Nanobody replacements against a Bola-like protein from Guillardia theta

Target sequence: MEKKQITPGLIENKLTQALDATLVKAEDLSDGCGMKFSILIVSPRFDGMPLVERHRAVHAALEKETPDIHALTLKCLTPQQHQAATAS

Starting nanobody sequence: EVQLQASGGGLVQAGGSLRLSCAASGSPYKIFYMAWYRQSPGKERELVAKSEGGILTYADSVKGRFTISNDAAKNTVDLQMNSLKPEDTAVYYCNAIVYRYGDDATEYHNVWGQGTQVTVSS

A model of the two together, with the target as the first chain:
Amino acid sequence: MEKKQITPGLIENKLTQALDATLVKAEDLSDGCGMKFSILIVSPRFDGMPLVERHRAVHAALEKETPDIHALTLKCLTPQQHQAATAS
Amino acid sequence: EVQLQASGGGLVQAGGSLRLSCAASGSPYKIFYMAWYRQSPGKERELVAKSEGGILTYADSVKGRFTISNDAAKNTVDLQMNSLKPEDTAVYYCNAIVYRYGDDATEYHNVWGQGTQVTVSS
């Protein structure tokens, strides 16, 4: 029986494809157990979206994984917001 | 922390009705998503009904017979099950995704209640 492990790479690939993301950084916060993640996602599709809609789009893209993720920290930015946050 | 308490299960004859209730307790979080799942012995857990952003979704096998509803004042989500069939026999689990805003990011937690047994006799 195949046992699927949720990995940062799986998350990054799914979100990049589903949301046309320009950047996805996922980190496993559960010591590789695939149960807790921190995700930064940057996508032009978020332009004009309220924060809650962005988060629903992320959860929808991960609908198969969501029941097995215990905790998730999301930061969803437009490219403009990301550029402003990283300017120094 | 949020805890979910499911109740309302039991034994009922085919054609009967049951109402399951899921109460949330613990630290205040906002509800992002609420759902009911069920699992029969030897089978994988399946989604029965969910409420997300006011949109209700049902498994095909329960459409027209089951209704999910919520009471924001009581912080509960209920599943009304009518016209019950023996194949509805399962352990039913309530599930919620809850959230709160942090400084730079939003924290989501996926919470499960303990199951409540529903048995439908023929």

The site spans a helical face of the target (Leu51 to Asp68), the loop at Ile69 and His70, and a strand from Ala71 to Lys75. The nanobody's CDR3 pairs with that strand, while its Phe32 and Glu52 meet the helical face. Numbering runs sequentially along each chain and follows no antibody scheme. All structures and binding effects here come from computation, not experiment. Each round changes the nanobody and is compared with the reference, the best design so far.

In round 1, Tyr108 to Phe in CDR3 raises predicted binding and becomes the reference. Both rings pack against the target's His55, His59, Leu72 and Leu74 and keep a backbone hydrogen bond with Leu72. Tyrosine's hydrogen bond to His55 goes, and the nanobody's Thr106 makes one instead. The pocket seems to suit a ring without a hydroxyl.

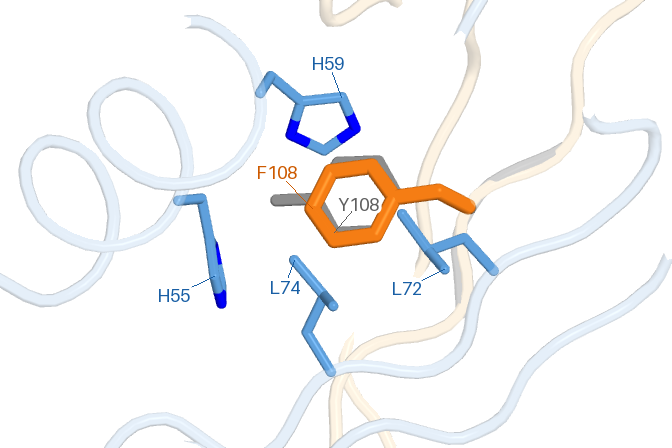
Tyr108 to Phe beside target His55, His59, Leu72 and Leu74, with the old side chain gray, the new one orange and target residues blue. Here and below, any dashes link polar atoms that lie close in one sampled model; only those that persist from model to model count as bonds in the text.

In round 2, Tyr101 to Arg leaves modelled binding about unchanged and is not kept. Arginine packs on the target's Leu51 as tyrosine does, probably through its hydrocarbon stem. Thr106 loses its hydrogen bond to the target's His55 at no evident cost.

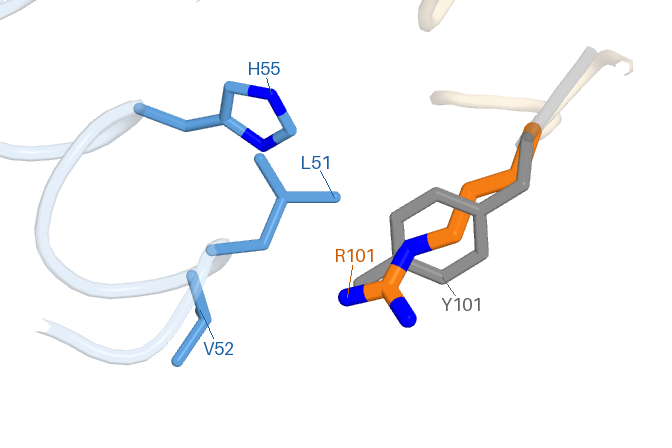
Tyr101 to Arg near target Leu51, Val52 and His55.

Round 3 combines Glu52 to Leu, Asp104 to Gln and Ala105 to Leu, and is predicted to underperform the reference. Gln104 hydrogen-bonds to the target's Lys75, and Leu105 packs on Thr73 and Lys75. However, the target's Arg56 loses both its salt bridge with position 52 and its hydrogen bond with Phe32. That may outweigh the gains, though no single replacement can be blamed.

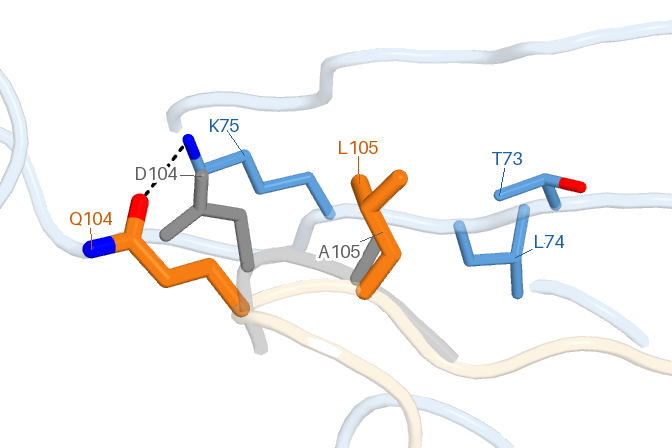
Ala105 to Leu and Asp104 to Gln beside target Thr73, Leu74 and Lys75.

In round 4, Phe108 to Lys appears highly detrimental to predicted binding. Lysine keeps the contacts with the target's Leu72 and Leu74 but loses His55 and His59. A flexible, charged chain is probably a poor substitute for a ring spanning strand and helix.

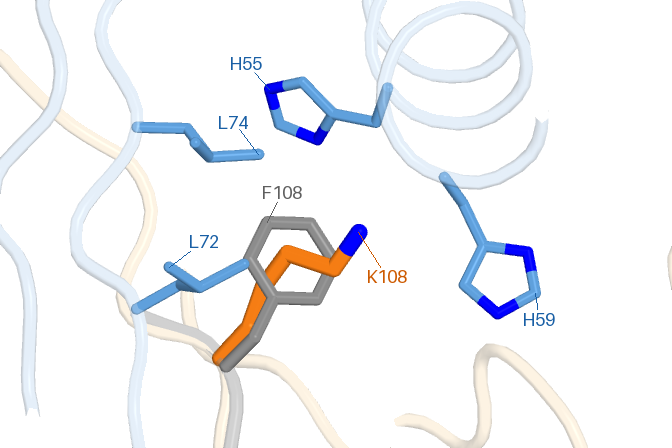
Phe108 to Lys among target His55, His59, Leu72 and Leu74.

In round 5, Lys50 to Pro, Tyr101 to Arg and Phe108 to Tyr together lower computed binding. Neither residue at 50 holds a steady contact, and Arg101 only grazes the target's Leu51. Tyr108 takes back the hydrogen bond to the target's His55 from Thr106. Undoing round 1 plausibly contributes, and proline may strain the nanobody's backbone.

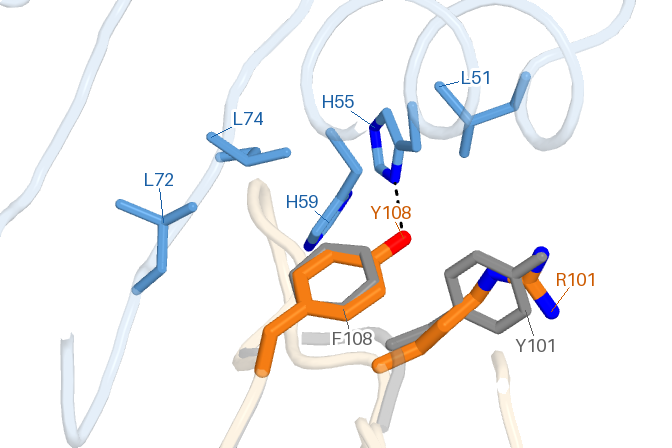
Phe108 to Tyr and Tyr101 to Arg with target Leu51, His55, His59, Leu72 and Leu74.

In round 6, Phe32 to Gln in CDR1 reduces predicted binding. Phenylalanine lies against the target's His55, Arg56 and His59 and makes a backbone hydrogen bond to Arg56. Glutamine only brushes the helix, suggesting that these flat target side chains need a broad surface to rest on.

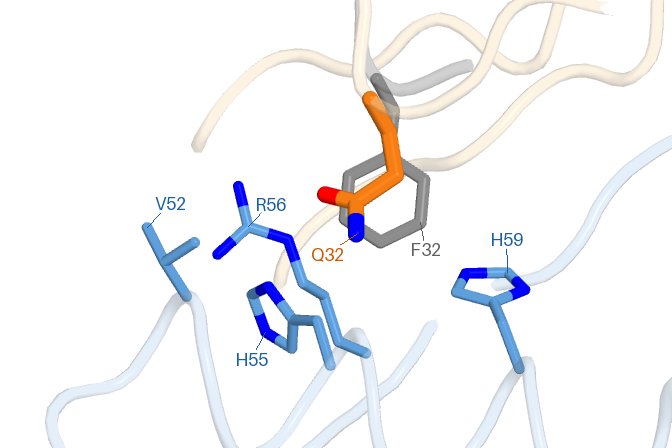
Phe32 to Gln near target Val52, His55, Arg56 and His59.

Round 7, Asp104 to Glu, roughly matches the reference in the model and is not adopted. The longer acid turns packing against the target's Lys75 into a salt bridge. Such a pair may gain little if water competes for both charges.

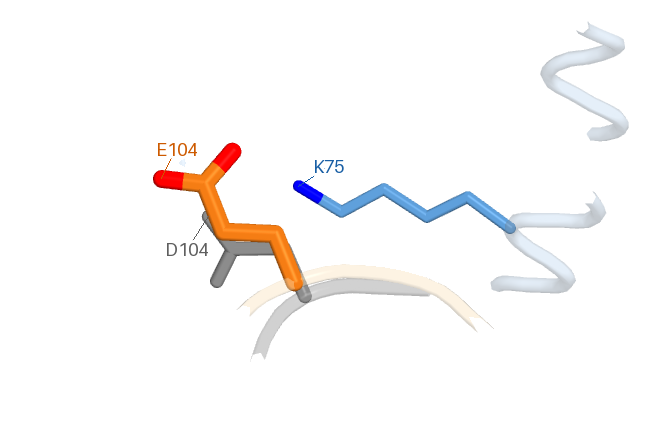
Asp104 to Glu beside target Lys75.

In round 8, Thr106 to Ile appears unfavorable for predicted binding. Isoleucine keeps the backbone bond with the target's Leu74 and still packs on His55, but cannot hydrogen-bond to it. Tyr101 also leaves the target's Leu51, despite new contacts elsewhere. Since round 2 loses the same hydrogen bond harmlessly, the extra bulk may be the problem.

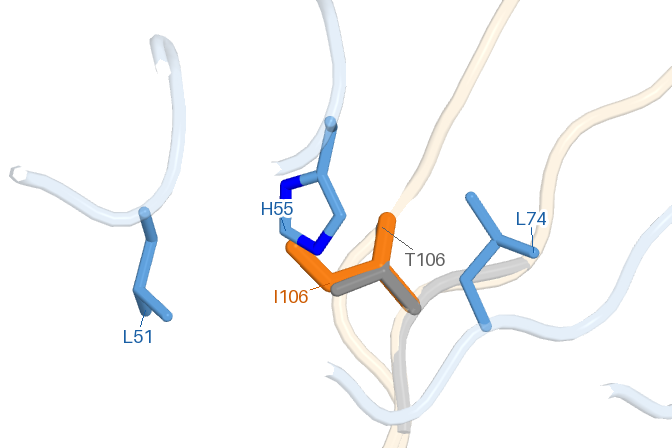
Thr106 to Ile near target Leu51, His55 and Leu74.

In round 9, His109 to Thr keeps expected binding steady, and the reference stands. Histidine lightly touches the target's His70 and Ala71, and threonine only His70, so little seems to depend on this side chain.

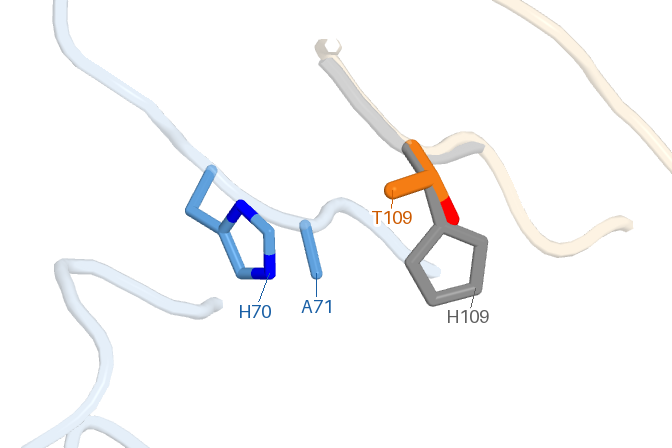
His109 to Thr next to target His70 and Ala71.

In round 10, Tyr101 to Phe hardly alters predicted binding and is not carried forward. Packing on the target's Leu51 persists. Tyrosine, arginine and phenylalanine all serve, which suggests an undemanding nonpolar contact.

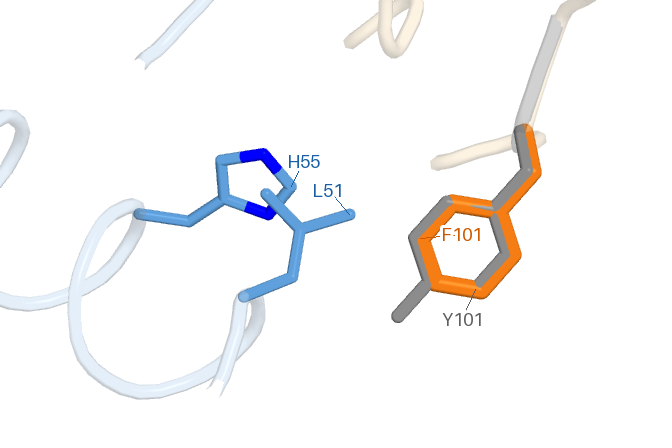
Tyr101 to Phe near target Leu51 and His55.

Round 11, Glu52 to Phe in CDR2, is computed to be about level with the reference, which stays. The salt bridge to the target's Arg56 gives way to ring packing, and Phe32 loses its hydrogen bond there. Lys50 and Asp104 gain salt bridges to the target's Glu63 and Lys75. These changes may offset one another, so an acid at 52 looks optional.

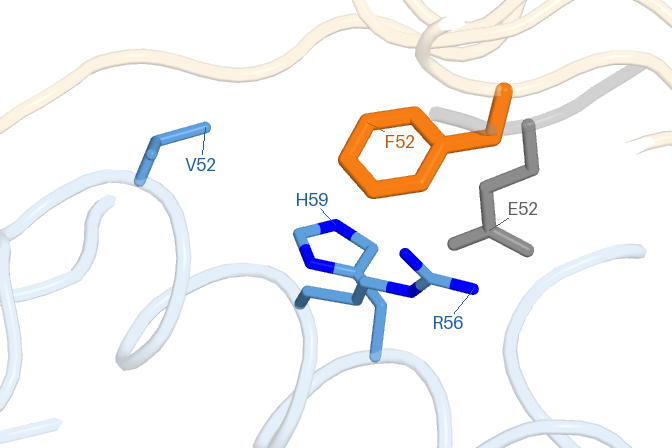
Glu52 to Phe with target Val52, Arg56 and His59.

In round 12, Asn110 to Phe appears very damaging to modelled binding. Asparagine hydrogen-bonds to the target's backbone at Thr66, Pro67 and Ile69, and pairs backbones with His70. Phenylalanine's ring cannot make hydrogen bonds like these and packs on the target's His59, Thr66 and Leu72 instead. The nanobody shifts, taking Phe32 off the target's His55 and Arg56. Asn110 therefore seems to anchor the pose.

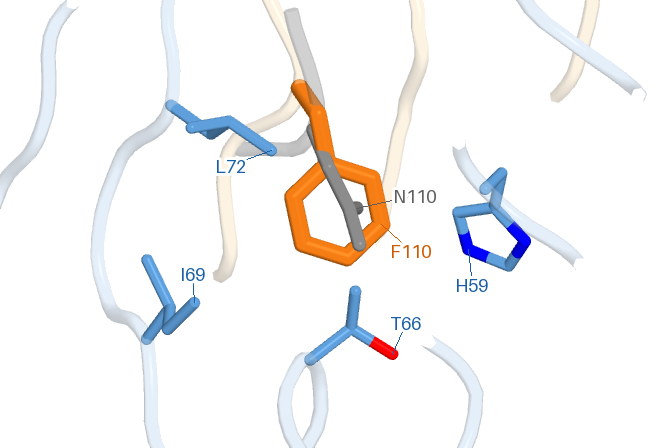
Asn110 to Phe with target His59, Thr66, Ile69 and Leu72, the old binder overlaid on the new pose.

In round 13, Phe108 to Ile sharply lowers predicted binding. Like lysine, isoleucine holds the target's Leu72 and Leu74 but misses both histidines. Tyr33 and Ile97 pick up the target's His59 without making up the loss. Hydrophobicity alone appears insufficient without the ring's shape and reach.

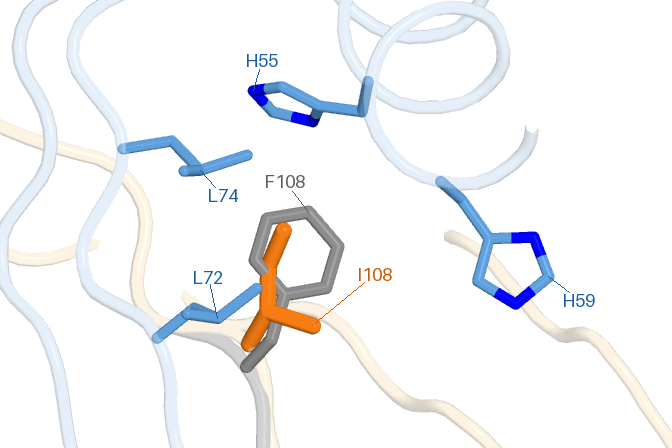
Phe108 to Ile among target His55, His59, Leu72 and Leu74.

In round 14, Asp104 to Gln makes little difference to computed binding and is not retained. The amide hydrogen-bonds to the target's Lys75, so charge at 104 seems dispensable. This also points to the other two replacements as the likelier source of the loss in round 3.

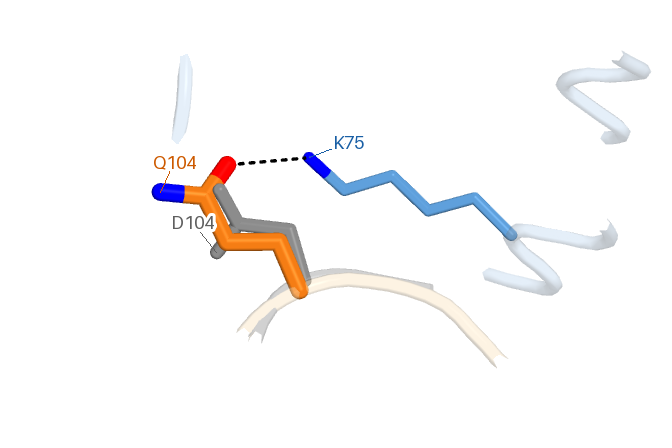
Asp104 to Gln beside target Lys75.

Round 15, Tyr33 to Arg in CDR1, is predicted to outperform the reference and replaces it. Tyrosine has no steady contact, and arginine only skims the target's His59 and Thr66. Elsewhere, Tyr37 now packs on the target's Pro67 and Lys50 pairs with Glu63. Added positive charge near that acid may help, but the same salt bridge occurs in unimproved designs, and the contacts do not settle the cause.

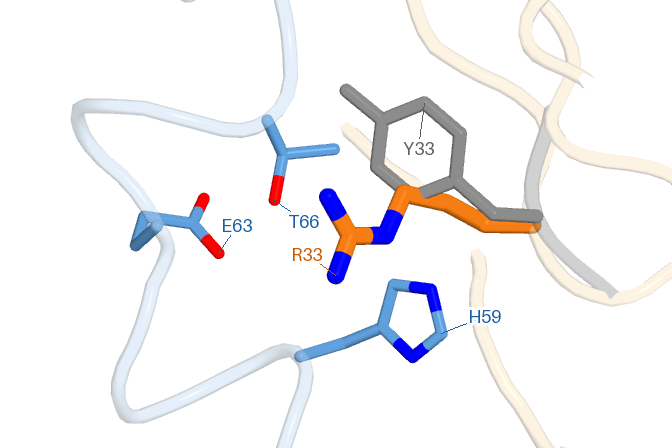
Tyr33 to Arg near target His59, Glu63 and Thr66.

In round 16, Phe32 to Glu appears detrimental to expected binding. Glutamate makes only glancing contact with the target's His55, Arg56 and His59, and the nanobody's Glu52 loses its salt bridge to Arg56. As with glutamine, the missing ring is the likely cause, even with an opposite charge nearby.

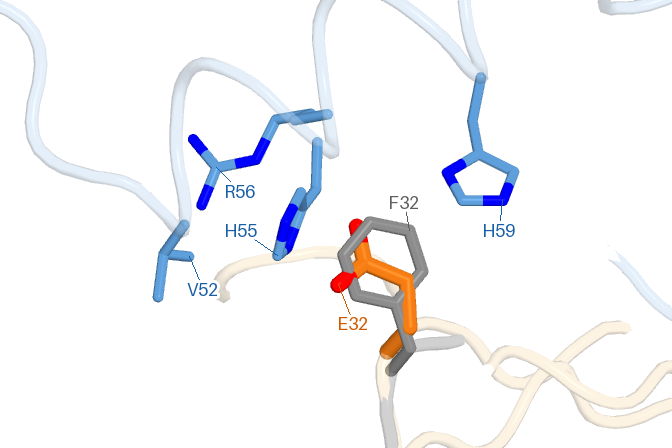
Phe32 to Glu near target Val52, His55, Arg56 and His59.

In round 17, Glu52 to Trp, Ile97 to Tyr and Asn110 to Thr jointly lower predicted binding. Trp52 trades the salt bridge for wider packing on the target's Arg56, His59 and Ala60. Tyr97 adds packing on the target's His59 and a hydrogen bond to Thr66. Thr110 keeps most of asparagine's bonds but loses the one to the target's Pro67, and Tyr37 leaves that proline too. Weaker anchoring is possible, but the three effects cannot be separated.

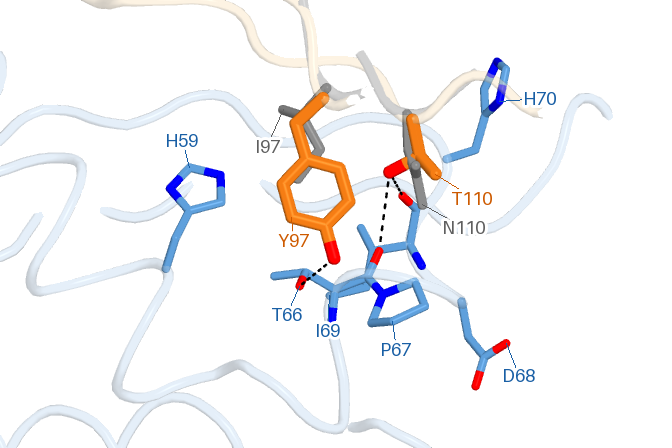
Asn110 to Thr and Ile97 to Tyr with target His59 and Thr66 through His70.

In round 18, Pro28 to Gly, Lys50 to Arg and Tyr101 to Arg together boost modelled binding and form the new reference. Position 28 has no steady contact before or after. Arg50 keeps the salt bridge to the target's Glu63, Arg101 keeps the packing on Leu51, and Phe32 loses its hydrogen bond to Arg56. These contacts do not explain the gain. Arg101 alone is neutral in round 2, and the other two are never tried singly.

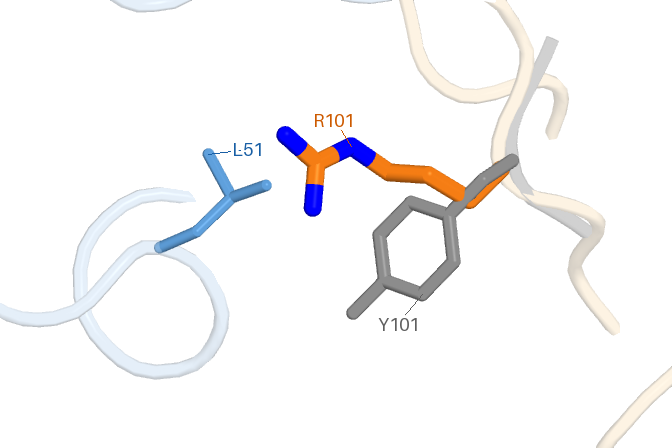
Tyr101 to Arg beside target Leu51.

The round 18 design is the best overall, with a confidently modelled interface and far better predicted binding than the start. It carries Pro28 to Gly, Tyr33 to Arg, Lys50 to Arg, Tyr101 to Arg and Tyr108 to Phe.

Final nanobody sequence: EVQLQASGGGLVQAGGSLRLSCAASGSGYKIFRMAWYRQSPGKERELVARSEGGILTYADSVKGRFTISNDAAKNTVDLQMNSLKPEDTAVYYCNAIVYRRGDDATEFHNVWGQGTQVTVSS

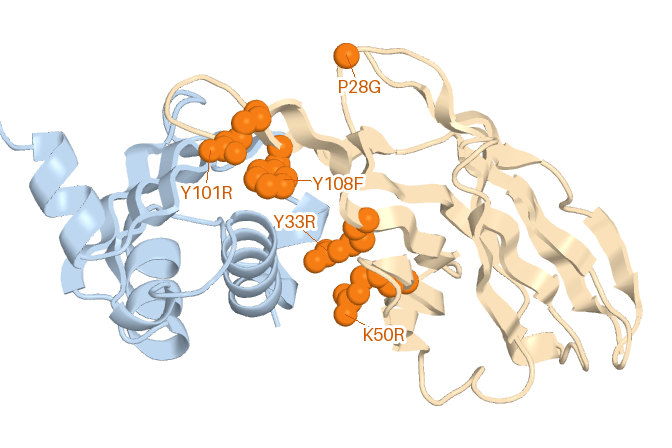
The final complex, with the target pale blue, the nanobody pale orange and side chains that differ from the start as orange spheres.

Against this target, the predictions favor two aromatic rings: phenylalanine at binder position 108, bridging the target's His55 and His59 to Leu72 and Leu74, and another at 32, covering His55, Arg56 and His59. They favor asparagine at 110 to bond with the target's backbone around Pro67, and threonine at 106, with CDR3 paired along the target's strand. Arginine is favored at 33, and a basic residue at 50 complements the target's Glu63. Positions 52, 101, 104 and 109 tolerate the single replacements tried. The changes to avoid are removing the ring at 32 or 108, putting a bulky hydrophobic residue at 106 or 110, and adding contacts at the expense of these anchors.